# Designing a minibinder against a Basidiomycota ribosomal protein/NADH dehydrogenase domain-containing protein

The target was a ribosomal protein/NADH dehydrogenase domain-containing protein from Basidiomycota.

Target sequence: MSNFAKQIPKAVREIRLQFCQSSAASAGVRQFVQSSYPAVKASNPDLKFLIREASNVSPRAFVRFERGVESEAQLANLSDAEVGKVLSTLVNQQTGKL

Starting binder: GPVYGWFVLVQEKKSKNDYETKFIDVKSKEEALKIAREYRKKGKFAVVFPKDLGGFSNEEEERIAEEVEKELQ

Nothing here was measured in a lab: every structure and outcome was a computed prediction.

## 1. L9K and K22R

Binder L9, on the first strand, rested against target V33 and Y37, while binder K22, on the second, only grazed target Q34. Computed binding went down sharply, and the variant had no reliable pose. Putting a charge on a hydrophobic patch was the likelier cause, though the replacements were not tested separately.

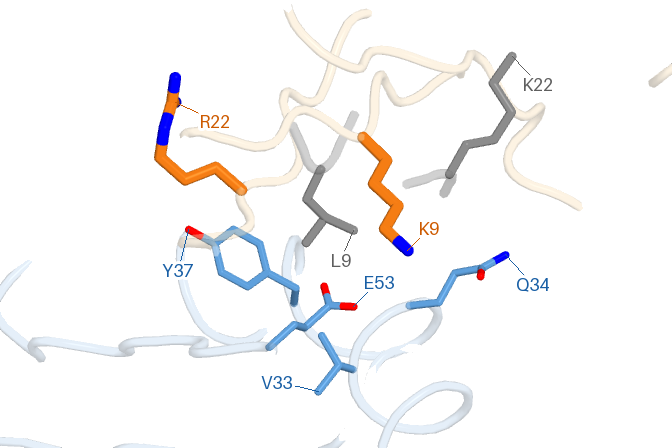
Binder L9K and K22R near target V33, Q34, Y37 and E53, with old side chains gray, new ones orange and target residues blue. Here and below, any dashes link polar atoms that lie close in one sampled model; the description keeps to bonds found in a majority of the models.

## 2. L9F

This variant replaced the same binder leucine, beside target V33 and Y37, with an aromatic ring. Computed binding fell a long way, and the binder could not be placed with confidence. Hydrophobicity alone was apparently insufficient, perhaps because the rigid ring fitted poorly in leucine's space.

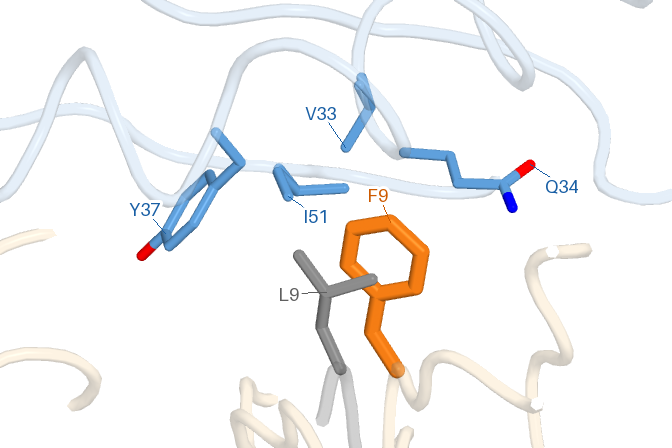
Binder L9F beside target V33, Q34, Y37 and I51.

## 3. L53V and F56R

Both replacements lay in a binder loop, where L53 brushed target A54 and the backbone of F56 hydrogen-bonded to target R52. Computed binding went down, leaving no trustworthy pose. The new arginine may have been repelled by target R52, but the shorter valine could also have contributed.

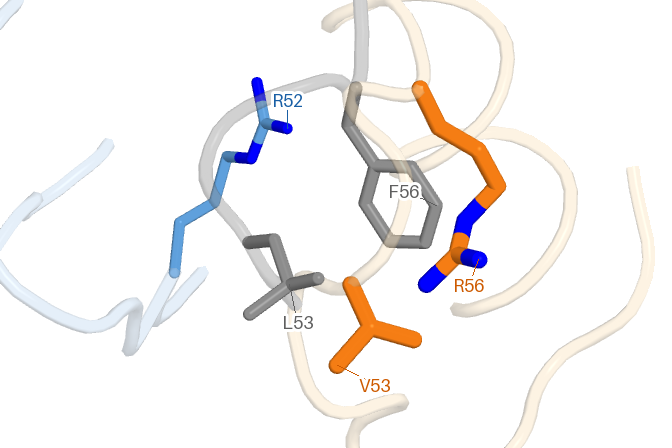
Binder L53V and F56R with target R52.

## 4. F23L and A65E

Binder F23, on the second strand, lay against target F19, V33 and Q34. Binder A65, in the second helix, just reached target L50. The result was a large drop in computed binding, with the pose unresolved. Losing aromatic surface or bringing a charge near target L50 could each have been responsible.

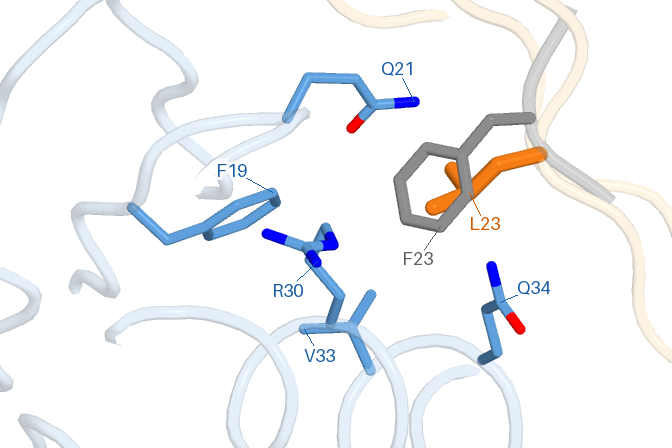
Binder F23L among target F19, Q21, R30, V33 and Q34.

## 5. F49Q and F56Y

On the binder's third strand, F49 covered target Y37, L50 and I51, while loop residue F56 made its backbone bond to target R52. Computed binding dropped steeply, and no dependable complex emerged. Polar glutamine was probably a poor partner for that greasy surface, although the tyrosine's share was unknown.

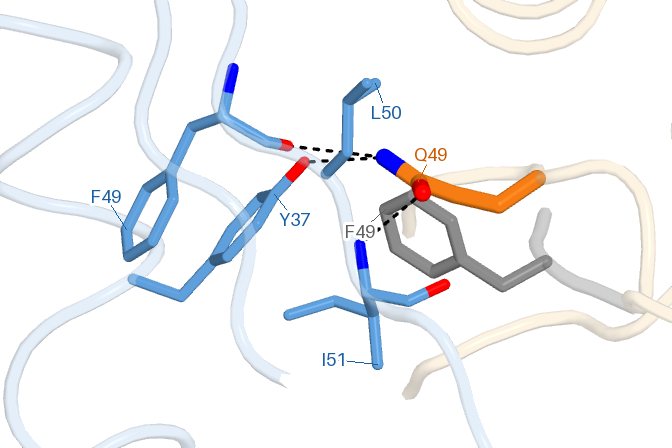
Binder F49Q facing target Y37, F49, L50 and I51.

## 6. D25G

Binder D25, on the second strand, hydrogen-bonded to target Q21. With glycine there, computed binding went far down and the binder's placement became uncertain. Glycine has no side chain to offer and tends to destabilize strands, so either a lost bond or a looser strand might explain it.

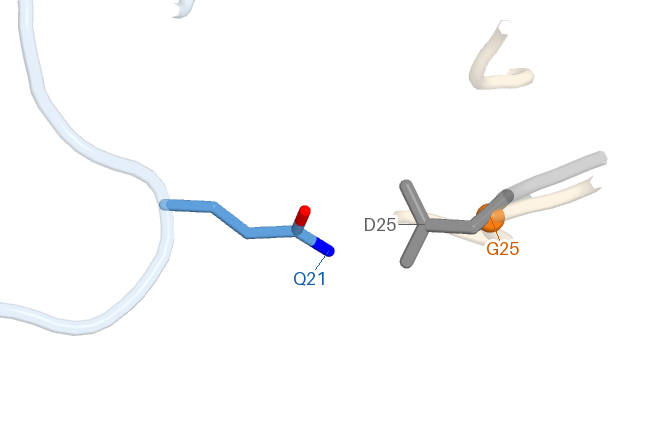
Binder D25G next to target Q21.

## 7. L9E

Here an acid replaced the first-strand leucine that touched target V33 and Y37. Computed binding went down heavily, without a credible pose. Since lysine, phenylalanine and glutamate had all appeared in much poorer variants, the position seemed to prefer a compact, uncharged side chain.

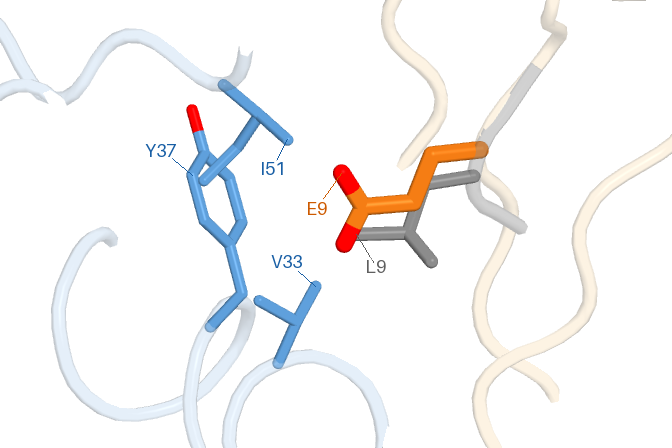
Binder L9E, laid onto the earlier design's pose, with target V33, Y37 and I51.

## 8. E62Q

Binder E62, in the second helix, sat against target E14, close to a like charge that glutamine would not repel. Computed binding fell sharply, and the pose could not be trusted. The starting contacts did not explain this. Possibly the acid's attraction to target R16, K48 and R64 outweighed the repulsion.

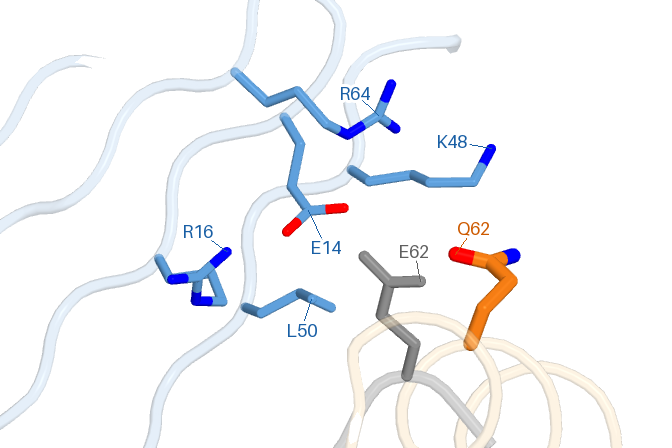
Binder E62Q amid target E14, R16, K48, L50 and R64.

## 9. E61F

Binder E61, also in the second helix, formed a salt bridge with target R16 and leaned on target L50 and R52. Computed binding went up, and this variant displaced the starting design as the incumbent.

The phenylalanine gave up the salt bridge but lay along target L50, I51 and R52, and binder E62 gained contact with target L50. Covering this partly hydrophobic strand was evidently worth more than the charge pair, as can happen when a salt bridge must compete with water.

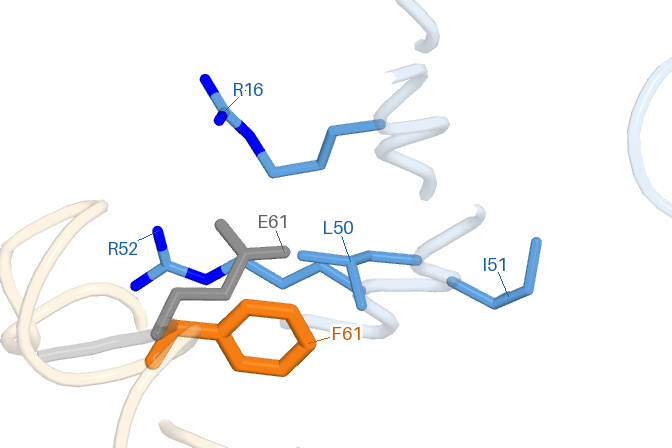
Binder E61F with target R16, L50, I51 and R52.

## 10. G54N

In the incumbent, now carrying E61F, loop residue G54 lightly touched target R52 and A54. Asparagine sent computed binding down. It found no lasting partner on the target, although binder E62 gained a salt bridge with target K48. The loop may have needed a backbone conformation that glycine adopts more easily.

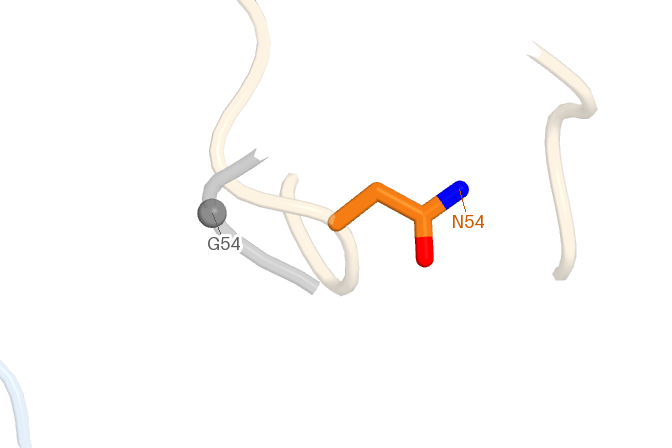
Binder G54N, with the old binder laid onto the new pose and no target residue close enough to draw.

## 11. F23W

The incumbent's second-strand F23 nestled against target F19, R30, V33 and Q34. Enlarging the ring lowered computed binding. Tryptophan kept target F19 and V33 and reached I51, but left R30 and Q34, while binder F7 lost touch with target E53. The bulkier ring probably fitted this site less well.

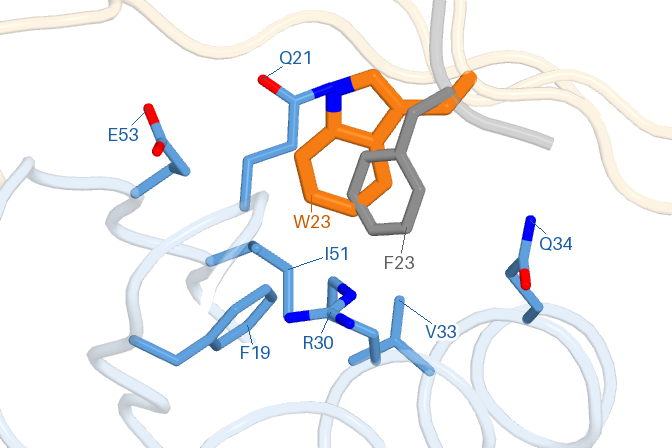
Binder F23W surrounded by target F19, R30, V33, Q34, I51 and E53.

## 12. Y4T

Binder Y4, in the loop before the first strand, made only glancing contact with target E53 and S55. Computed binding went down by a wide margin. Threonine held no consistent contact, but so small an interface change hardly explained the drop. The tyrosine may have supported the binder's own fold.

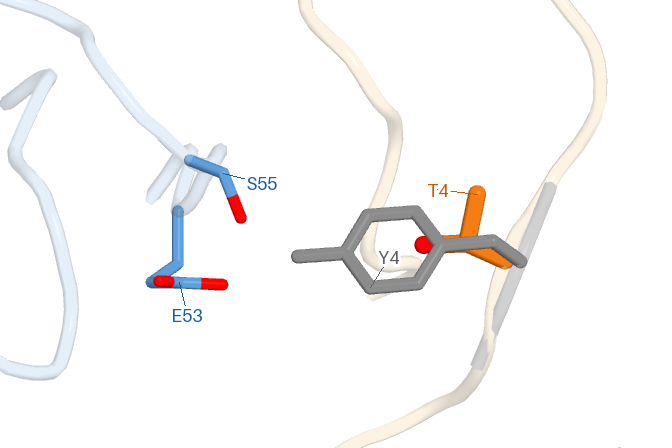
Binder Y4T near target E53 and S55.

## 13. F61Y and E62R

In the binder's second helix, F61 covered target L50, I51 and R52, and E62 touched target E14 and L50. Together the replacements brought computed binding down.

The tyrosine hydrogen-bonded to the backbone of target I51 but no longer touched L50. The arginine formed a salt bridge with target E14, yet came close to the positive target residues R16 and R64. Either lost packing or new repulsion could have outweighed the added bonds.

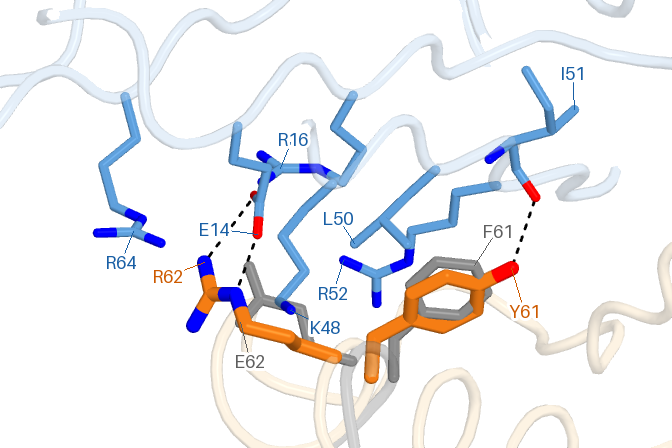
Binder F61Y and E62R with target E14, R16, L50, I51, R52 and R64.

## 14. T21L and F61I

Binder T21, on the second strand, touched target Q34 and P38 and hydrogen-bonded to Q34 through both backbone and side chain. Binder F61 spanned target L50, I51 and R52. Computed binding fell far below the incumbent's, and the pose shifted.

The leucine met target R30, V33 and Q34, keeping the backbone bond, while the isoleucine reached only target L50. Binder L9 left target V33 and Y37, and binder F23 also left V33. Reduced coverage of the target strand was a plausible cause, but neither replacement was isolated.

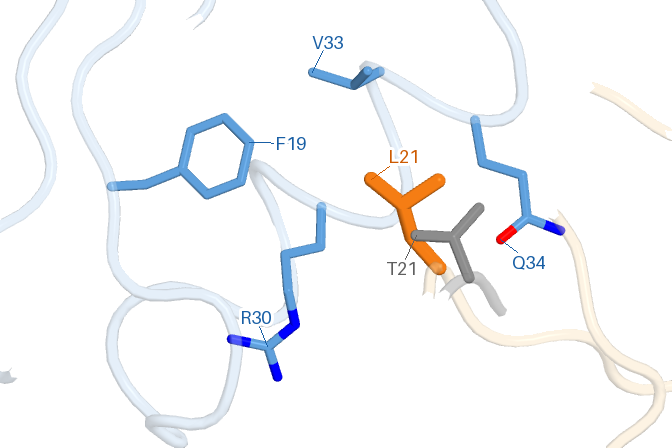
Binder T21L with target F19, R30, V33 and Q34, the old binder laid onto the new pose.

## 15. F56M

Binder loop residue F56 engaged target R52 through its backbone alone. With methionine, computed binding rose, giving a new incumbent that carried E61F and F56M. The same hydrogen bond remained, so the contacts did not account for the gain. A flexible, still nonpolar side chain may have let the loop settle better.

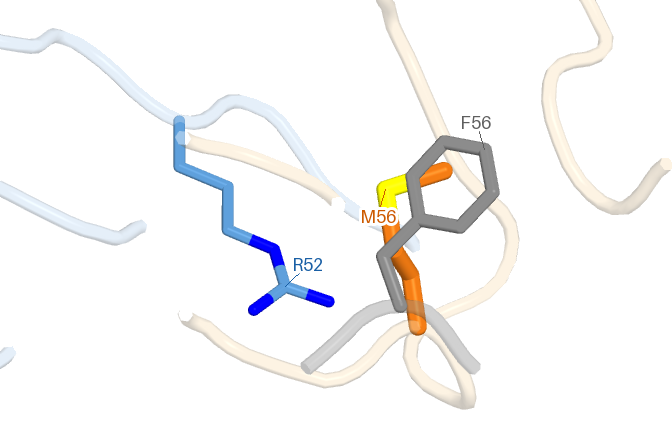
Binder F56M beside target R52.

## 16. F23W with M56 in place

Tryptophan was tried in the new incumbent, where binder F23 still touched target F19, R30, V33 and Q34. Computed binding again went down. This time the ring retained target Q34 along with F19 and V33. Both tryptophan variants lacked this position's contact with target R30, consistent with a site better shaped for phenylalanine.

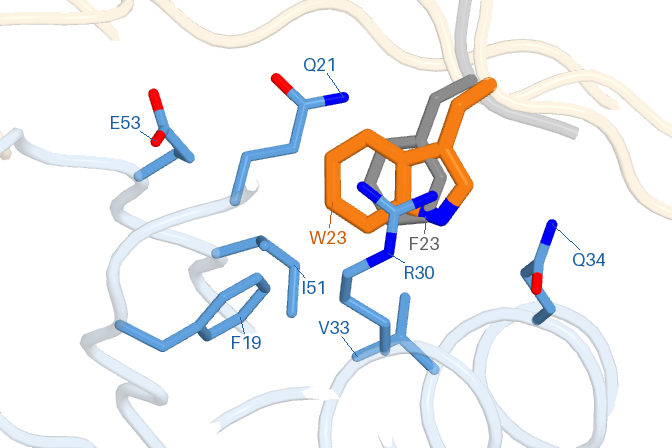
Binder F23W with target F19, Q21, R30, V33 and Q34.

## 17. F7H

Binder F7, on the first strand, pressed against target I51 and E53. Histidine produced a large fall in computed binding. It stayed on target I51 and hydrogen-bonded to its backbone, but lost E53. Binder L9 also left target V33, binder F49 left target Y37, and binder T21 lost its bond to the backbone of target Q34. The smaller, more polar ring seemed to unsettle packing across the sheet.

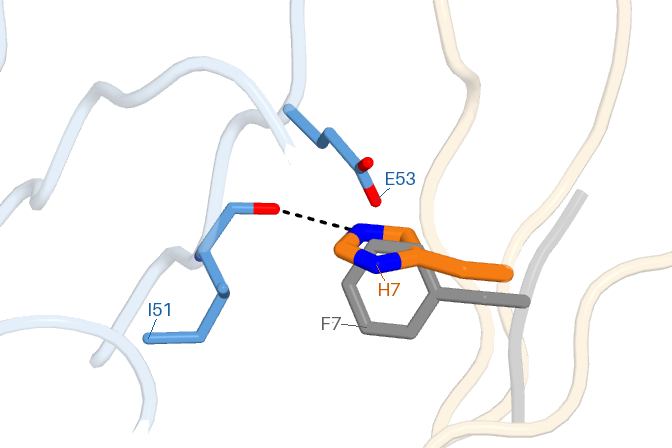
Binder F7H against target I51 and E53.

## 18. N58Q

In the second helix, binder N58 rested on target R16 and hydrogen-bonded to target R52. Lengthening it by a methylene drove computed binding sharply down.

Glutamine bonded to both arginines, and binder E62 gained a salt bridge with target K48, while binder F61 lost a contact with target R16. These changes did not readily explain so large a loss, though the longer side chain may have disturbed the neighboring ring.

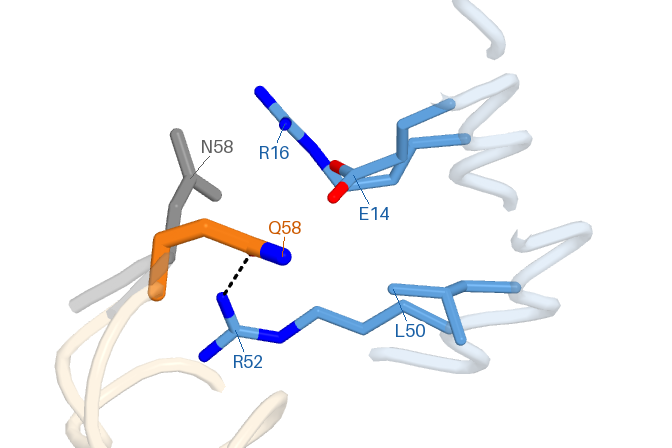
Binder N58Q near target E14, R16, L50 and R52.

## 19. Q11F and T21M

Binder Q11, on the first strand, touched only target P38. On the adjacent strand, binder T21 contacted target Q34 and P38 and hydrogen-bonded to Q34. Computed binding went up, and the variant became the incumbent.

The phenylalanine spread over target V33, Q34, Y37 and P38. The methionine lay against target R30, V33 and Q34, preserving the backbone bond. Binder Y19, F23 and F45 gained contact with target P38, E53 and K41, respectively, while binder L9 left target V33 and Y37, and binder F23 left V33. The new side chains seemed to take over coverage of the target helix, though neither could be credited alone.

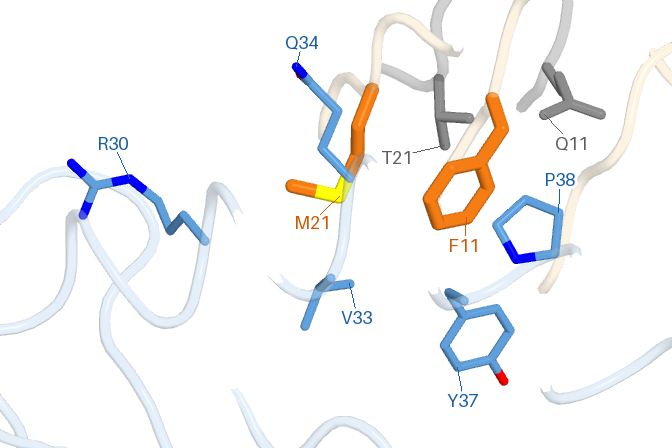
Binder Q11F and T21M along target R30, V33, Q34, Y37 and P38.

## The best design and what the predictions favored

The last incumbent was the best overall. It carried Q11F, T21M, F56M and E61F, and its computed binding was far above that of the start, with a confidently predicted interface.

Final binder: GPVYGWFVLVFEKKSKNDYEMKFIDVKSKEEALKIAREYRKKGKFAVVFPKDLGGMSNEEFERIAEEVEKELQ

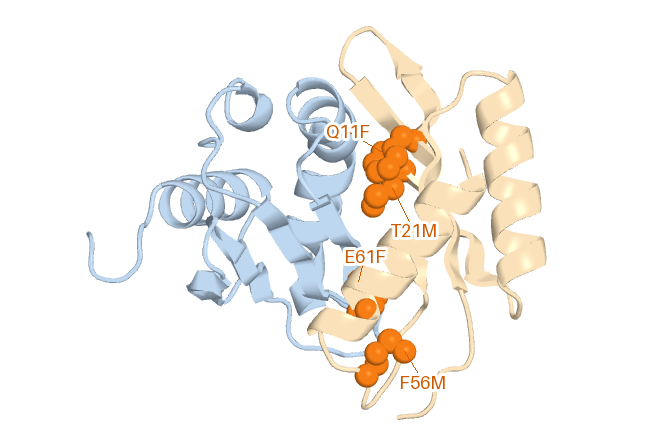
The whole final complex, with the target pale blue, the binder pale orange and side chains that differ from the start as orange spheres.

The predictions favored broad nonpolar coverage of the target's helix from R30 to K41 and its strand around L50 and I51. Binder F11 and M21, introduced together, covered the helix alongside F45 and V47. Phenylalanines at binder positions 7, 49 and 61 covered the strand, and binder F23 met target F19.

Around that core, the favored design kept backbone hydrogen bonds from binder M21 to target Q34 and from binder M56 to target R52. Short polar side chains suited binder positions 25 and 58, with aspartate facing target Q21 and asparagine facing target R52. Binder K51 paired with target E53, binder E66 with target K48, and binder E62 with target K48 and R64, despite the nearby target E14.

On the binder, the predictions disfavored charge or an aromatic ring at position 9, histidine at 7, tryptophan at 23, glutamine at 58, and removal of the acids at 25 and 62. They also favored keeping Y4 and G54, however slight their contacts looked. Variants that gained a hydrogen bond while giving up nonpolar packing had lower computed binding.